# Learning from single mutations: a nanobody against low molecular weight protein arginine phosphatase

The target is a bacterial low molecular weight protein arginine phosphatase.

Target sequence: MKKYLFVCTGNTCRSPMAEAILKKILKSDEVRSAGLNAFPGIPTSHKTVEVLKEIEIEFEGRSQRLNDELVEWADLIICMENWQKEEAMSRFTNSNEKILTIGEWCGKKYLEIGDPVGEDIEGYRIVRDKLLDAIKLGIAQLNF

Starting nanobody: EVQLVESGGGLVQAGGSLRLSCVASGIISDGNILAWYRQPPGNERDWVATIEGSVTYYADSVKGRFTVSRDNAKNTLYLQMNSLEPEDTATYYCWDAYGEIWGQGTLVTVSS

Structure prediction before any mutation:
Amino acid sequence: MKKYLFVCTGNTCRSPMAEAILKKILKSDEVRSAGLNAFPGIPTSHKTVEVLKEIEIEFEGRSQRLNDELVEWADLIICMENWQKEEAMSRFTNSNEKILTIGEWCGKKYLEIGDPVGEDIEGYRIVRDKLLDAIKLGIAQLNF
Amino acid sequence: EVQLVESGGGLVQAGGSLRLSCVASGIISDGNILAWYRQPPGNERDWVATIEGSVTYYADSVKGRFTVSRDNAKNTLYLQMNSLEPEDTATYYCWDAYGEIWGQGTLVTVSS
């Protein structure tokens, strides 16, 4: 089973949402998430948990920082935005080949998933739906 | 552009109480994720509490003793600390996920 690592900035909103969605679709525990600038221990945003519940996905998580152990563990590292990809590649120069954006993974090369922090629940639903679409496209590539 | 300033620290005896404040120079809204961390002497920063809208979370070591709250009209985050113990001695920092910024910290010393 391929090991997936989703990366955003704080690991409280976008990357935990992506982790939860892909875990549900694949029925696999080989999916994790991290944040470039995360400090450990912060629970996943309640809005992220809530919008996942709306599509019958239960999730609990705590923020963690992207580190050498996680990078080594992953087969693919999937960033939400291009600047995050560039920063990750700068920090982990020996792993550039497995670091990509969610747009690159799903075949919509310029797709980025913006940070919903500061937005209401509807902003989180938009991010959820974008992630659902992107993730379904990304795994559909594996069947061909 | 946004600055966070912690205050309310000091010396207190075990079993005592303190209320910490964190004043933001910018606007705090219900959409923000705000947190308290603490750094015990010679150690790394540890997460203490988080508030997002009306939802609060606490580290196991402080549950039932600490309460996080905020006053959006005053752009202020609070940490009410009760039943303080010597292991609560630390520099306390507030953190704002929106700006990804920290305050300067306020020292709490709990003597036995």

Both the structures and the effects described here come from a structure prediction model, and nobody has measured binding. Residues are numbered straight along each chain.

## Y57H

If Y57H were made in CDR2, binding of this nanobody to the target would probably be improved. The starting design has no pose clear enough to say what Y57 does. In the mutant, H57 rests against the target's P43, a small, flat contact that an aromatic ring suits. With no reliable "before" picture, the contacts can't explain the gain. H57 joins the baseline.

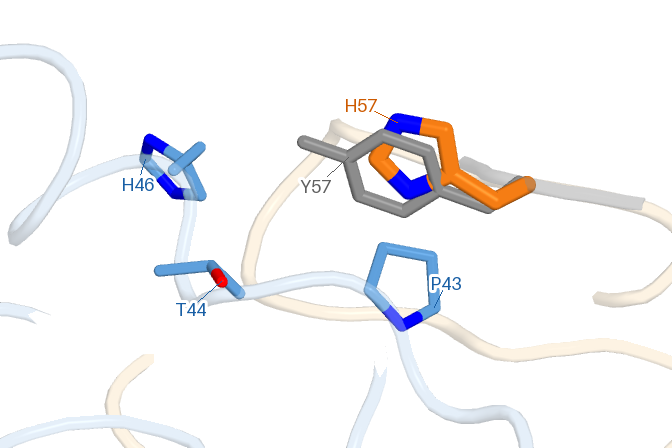
Close-up of Y57H with the old side chain in gray, the new one in orange and target residues P43, T44 and H46 in blue. Each close-up shows one of several predicted models, with close polar atoms joined by dashes; a bond that most other predictions lack is treated as absent in the text.

## E52L

Of the two, the baseline and the E52L mutant, the better predicted binder is the baseline, by a wide margin. In CDR2, E52 hydrogen-bonds to the target's S45 and to the backbone of H46, and lies against both residues. L52 leaves no reliable pose. Leucine has neither charge nor hydrogen-bonding groups in its side chain, so the likely reason is that those polar contacts go unreplaced. E52 stays.

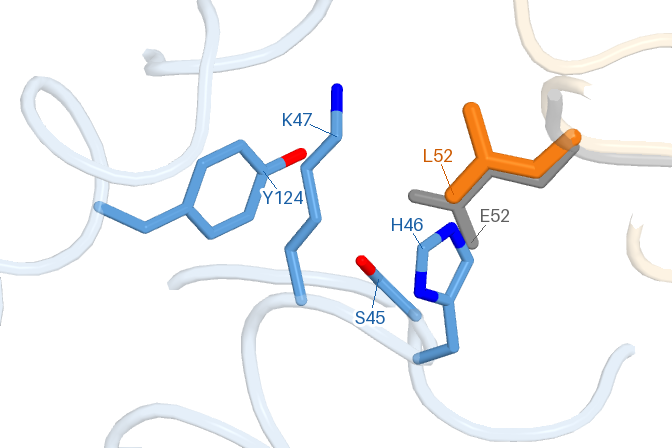
Close-up of E52L, laid onto the earlier design's pose, with target residues S45, H46, K47 and Y124.

## G31T

Here is the call for G31T: predicted binding is sharply down. G31, in CDR1, has no side chain, and its backbone hydrogen-bonds to the backbone of the target's G118. With threonine, the model no longer settles on a pose. My inference is that there is little room for a side chain where two backbones meet this closely. The baseline keeps G31.

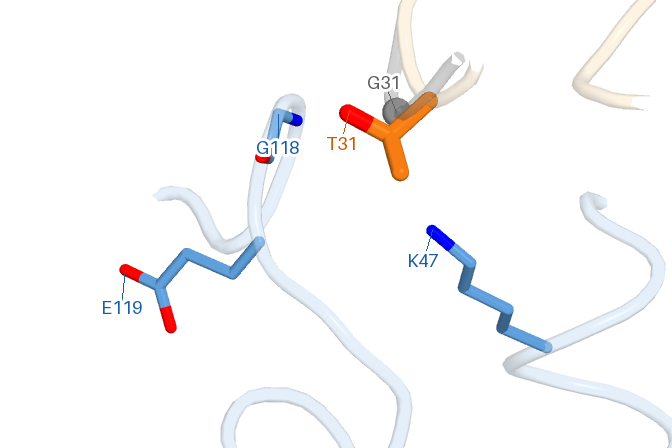
Close-up of G31T, laid onto the earlier design's pose, with target residues K47, G118 and E119.

## E100R

As a result of E100R, predicted affinity increases. E100, in CDR3, touches the target's T9 but sits near D115, another negative charge. R100 keeps the T9 contact and forms a salt bridge with D115, although it now has the target's positive R14 nearby. Swapping a repulsion for an attraction at D115 is the probable reason. R100 is carried forward.

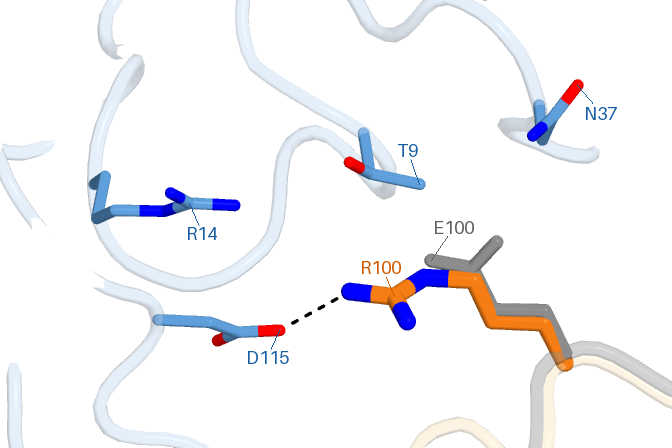
Close-up of E100R with target residues T9, R14, N37 and D115.

## G31M

If G31M were made, binding would probably be compromised, though less severely than with G31T. The mutant keeps a readable pose, but the backbone bond to G118 is gone. The backbone of M31 bonds to the target's K47 instead, while its side chain lies over G118, E119 and D120. Extra contact doesn't make up for the change, which again suggests that a side chain is unwelcome here. G31 stays.

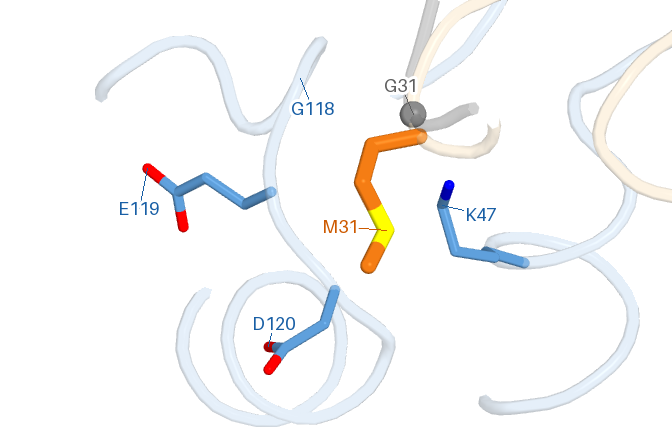
Close-up of G31M with target residues K47, G118, E119 and D120.

## T50L

Of the two, the baseline and the T50L mutant, the better predicted binder is the baseline, and by a lot. T50, in CDR2, makes only light contact with the target's I42 and P43. Leucine looks like a natural partner for those residues, yet the pose is lost. One tentative reading is that the position needs threonine's polar hydroxyl, though no hydrogen bond to the target shows it at work. T50 stays.

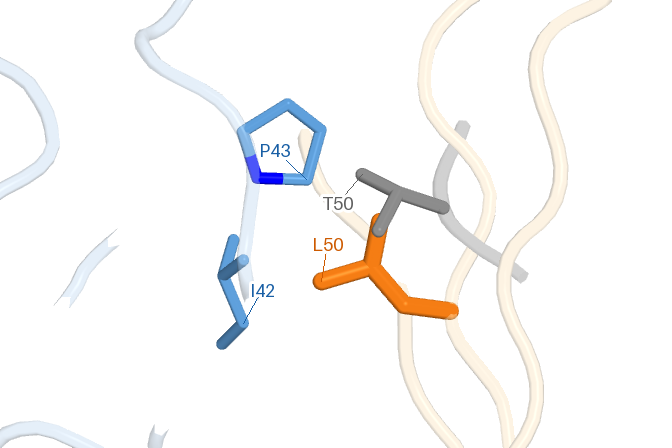
Close-up of T50L with target residues I42 and P43.

## Y98K

Here is the call for Y98K: predicted binding is flat. Y98, in CDR3, lies against the target's V117, and K98 does the same. Lysine's long hydrocarbon stretch can plausibly cover a valine much as a tyrosine ring does. Elsewhere, the binder's I33 loses its contact with the target's S45, with no clear cost. A tie changes nothing, so the baseline keeps Y98.

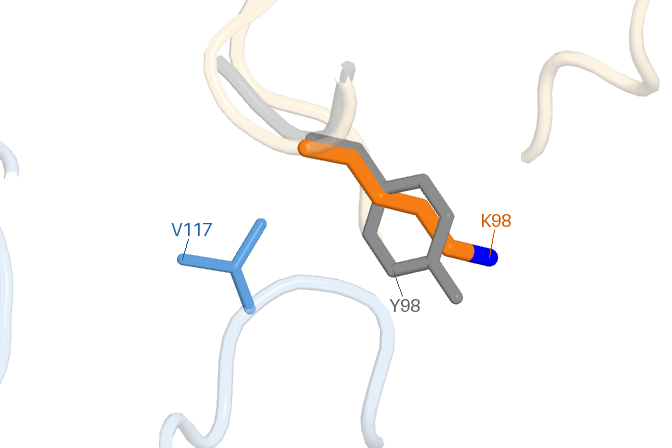
Close-up of Y98K with target residue V117.

## R100D

As a result of R100D, predicted affinity decreases, and heavily. R100 contacts the target's T9 and forms the salt bridge with D115. D100 brings back a negative charge, and the model finds no dependable pose. Losing that attraction and facing D115 with like charge is the likely problem, consistent with the gain from E100R. R100 stays.

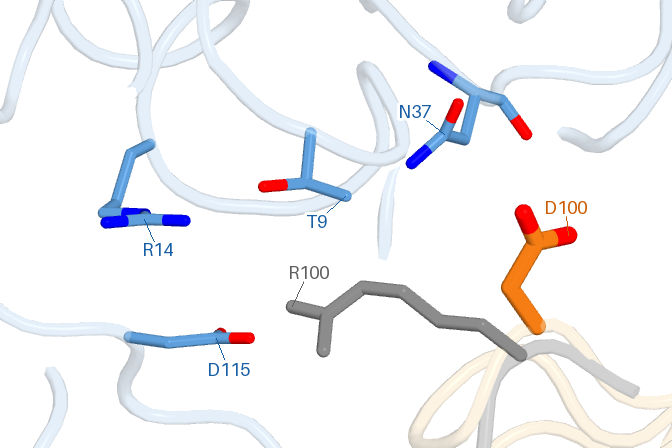
Close-up of R100D, laid onto the earlier design's pose, with target residues T9, R14, N37 and D115.

## T50I

If T50I were made, binding would probably be badly compromised. As with leucine, a purely hydrocarbon side chain replaces one with a hydroxyl, and the light contact with the target's I42 and P43 gives way to no trustworthy pose. The loss of polarity is common to both mutants, but the contacts don't prove it is the cause. The baseline is unchanged.

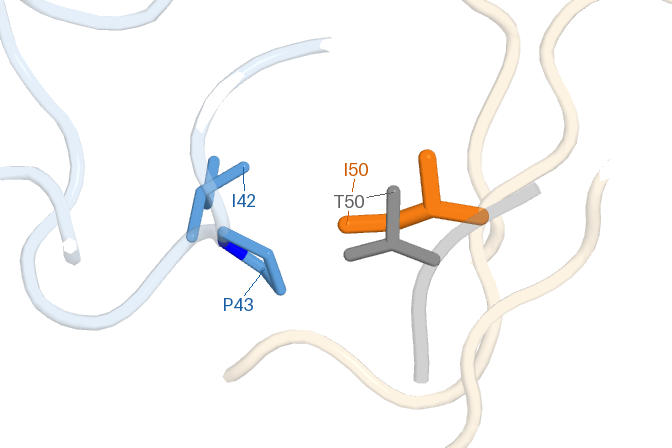
Close-up of T50I with target residues I42 and P43.

## A97E

Of the two, the baseline and the A97E mutant, the better predicted binder is the mutant, by a wide margin. A97, in CDR3, only grazes the target's V117. E97 hydrogen-bonds to the target's T12, a polar partner that alanine's methyl group can't engage. Nearby, the binder's Y98 also reaches G118, while W95 gives up its contact with I42. The new hydrogen bond is the likeliest source of the gain. E97 joins the baseline.

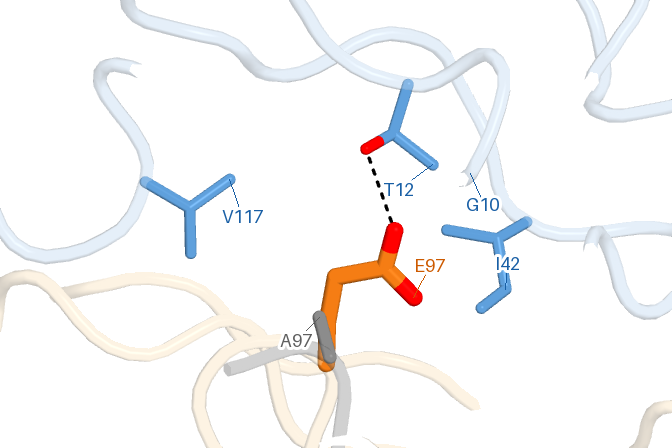
Close-up of A97E with target residues G10, T12, I42 and V117.

## S54D

Here is the call for S54D: predicted binding is flat. Neither S54 nor D54, in CDR2, keeps a steady contact with the target. A new charge that meets nothing would be expected to do little. The baseline keeps S54.

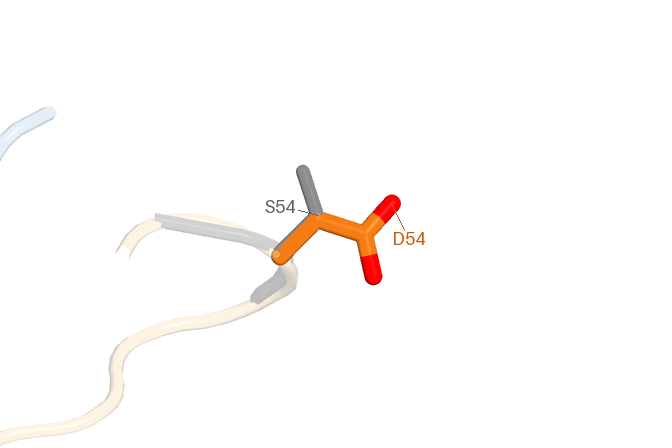
Close-up of S54D, with no target residue close enough to be drawn.

## I33F

As a result of I33F, predicted affinity decreases. I33, in CDR1, sits against the target's S45. F33 covers more, touching T12, I42 and S45, and still does worse. The bulkier ring may fit less comfortably, but the contacts alone don't explain the drop. I33 stays.

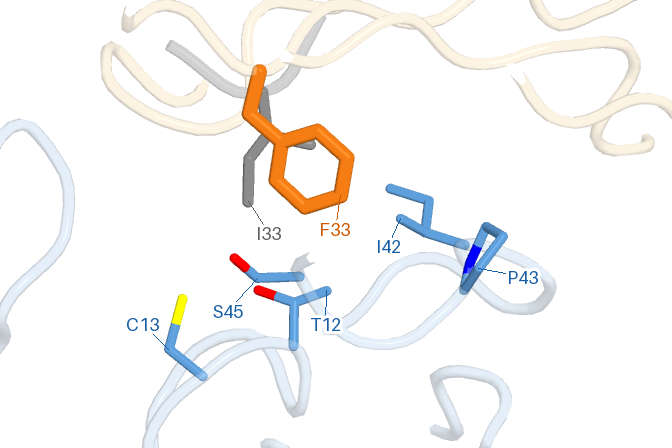
Close-up of I33F with target residues T12, C13, I42, P43 and S45.

## E52N

If E52N were made, binding would probably be severely compromised. Asparagine is polar and can hydrogen-bond, but it is shorter than glutamate and uncharged. The bonds to the target's S45 and the H46 backbone disappear along with any clear pose. Since leucine fails here too, the negative charge itself may matter. E52 stays.

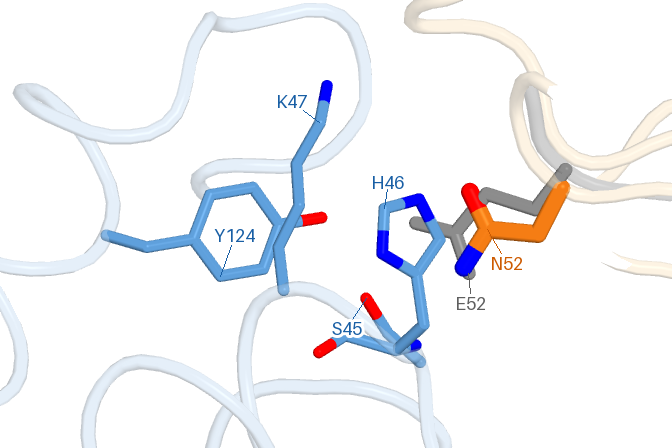
Close-up of E52N, laid onto the earlier design's pose, with target residues S45, H46, K47 and Y124.

## T50V

Of the two, the baseline and the T50V mutant, the better predicted binder is the baseline, again by a wide margin. Valine is close to threonine in size, and V50 touches both I42 and P43 of the target, where T50 now touches only P43. Size and contact therefore don't account for the loss. The missing hydroxyl remains a possible reason. T50 stays.

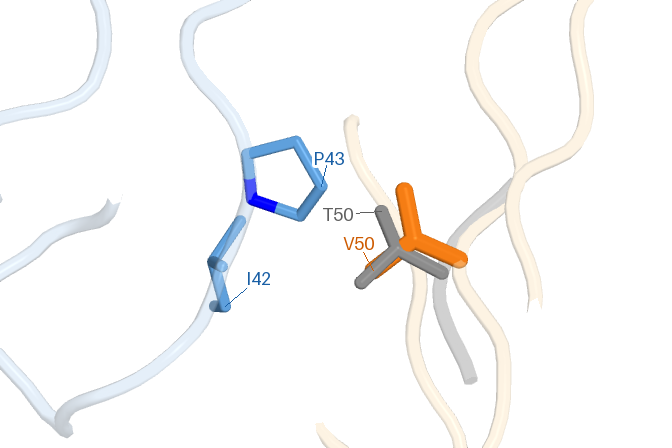
Close-up of T50V with target residues I42 and P43.

## Y98K, a second time

Here is the call for Y98K on the baseline that now carries E97: predicted binding is up. Both Y98 and K98 lie against the target's V117 and G118, so the direct contacts barely differ. The binder's I33 gains a contact with V117, which may help. The same mutation was neutral before E97 arrived, so its value seems to depend on its surroundings. K98 is carried forward.

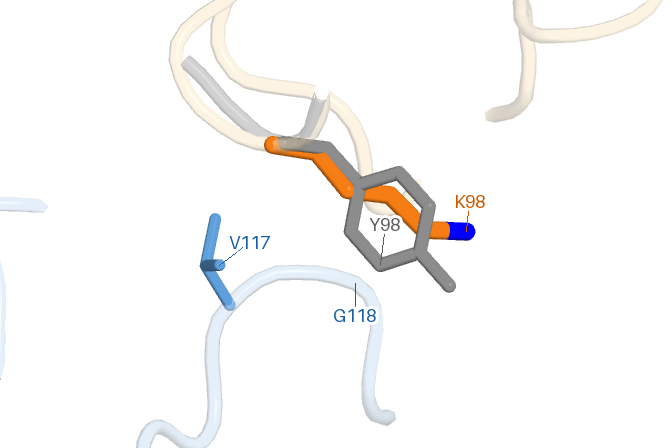
Close-up of Y98K with target residues V117 and G118.

## The final design

The last baseline is the overall best, predicted to be far better than the start. It combines Y57H, E100R, A97E and Y98K.

Final nanobody: EVQLVESGGGLVQAGGSLRLSCVASGIISDGNILAWYRQPPGNERDWVATIEGSVTHYADSVKGRFTVSRDNAKNTLYLQMNSLEPEDTATYYCWDEKGRIWGQGTLVTVSS

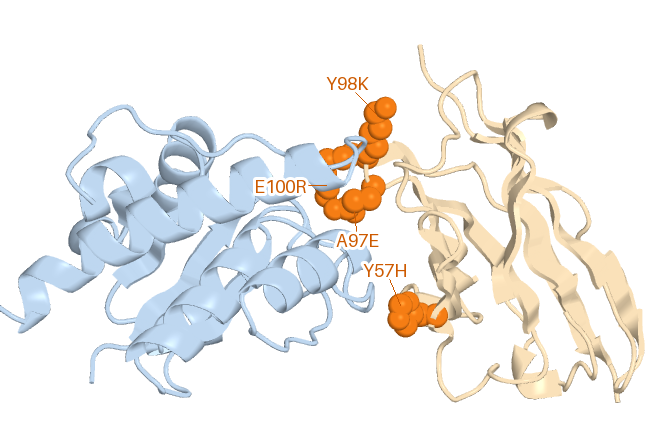
The whole final complex, with the target in pale blue, the binder in pale orange and the side chains that differ from the start as orange spheres.

## What this target wants from a binder

The predictions favor a glutamate at 52, bonded to the target's S45 and the H46 backbone; neither a greasy nor a shorter neutral polar residue replaces it. They favor glycine at 31, where the backbone pairs with G118, and threonine at 50, where leucine, isoleucine and valine all fail for reasons the contacts leave open.

In CDR3, they favor glutamate at 97 to reach T12 and a positive side chain at 100, near D115. In the final pose, R100 touches T9 and bonds to the backbone of N37, and the salt bridge is no longer listed. Lysine at 98 helps only once E97 is present.

Around these, W47, Y37, W95 and W102 cover the target's F39 to P43 stretch with aromatic surface, though none was tested by mutation. Avoid negative charge at 100, side chains at 31 and extra bulk at 33, and don't assume that more contact means better predicted binding.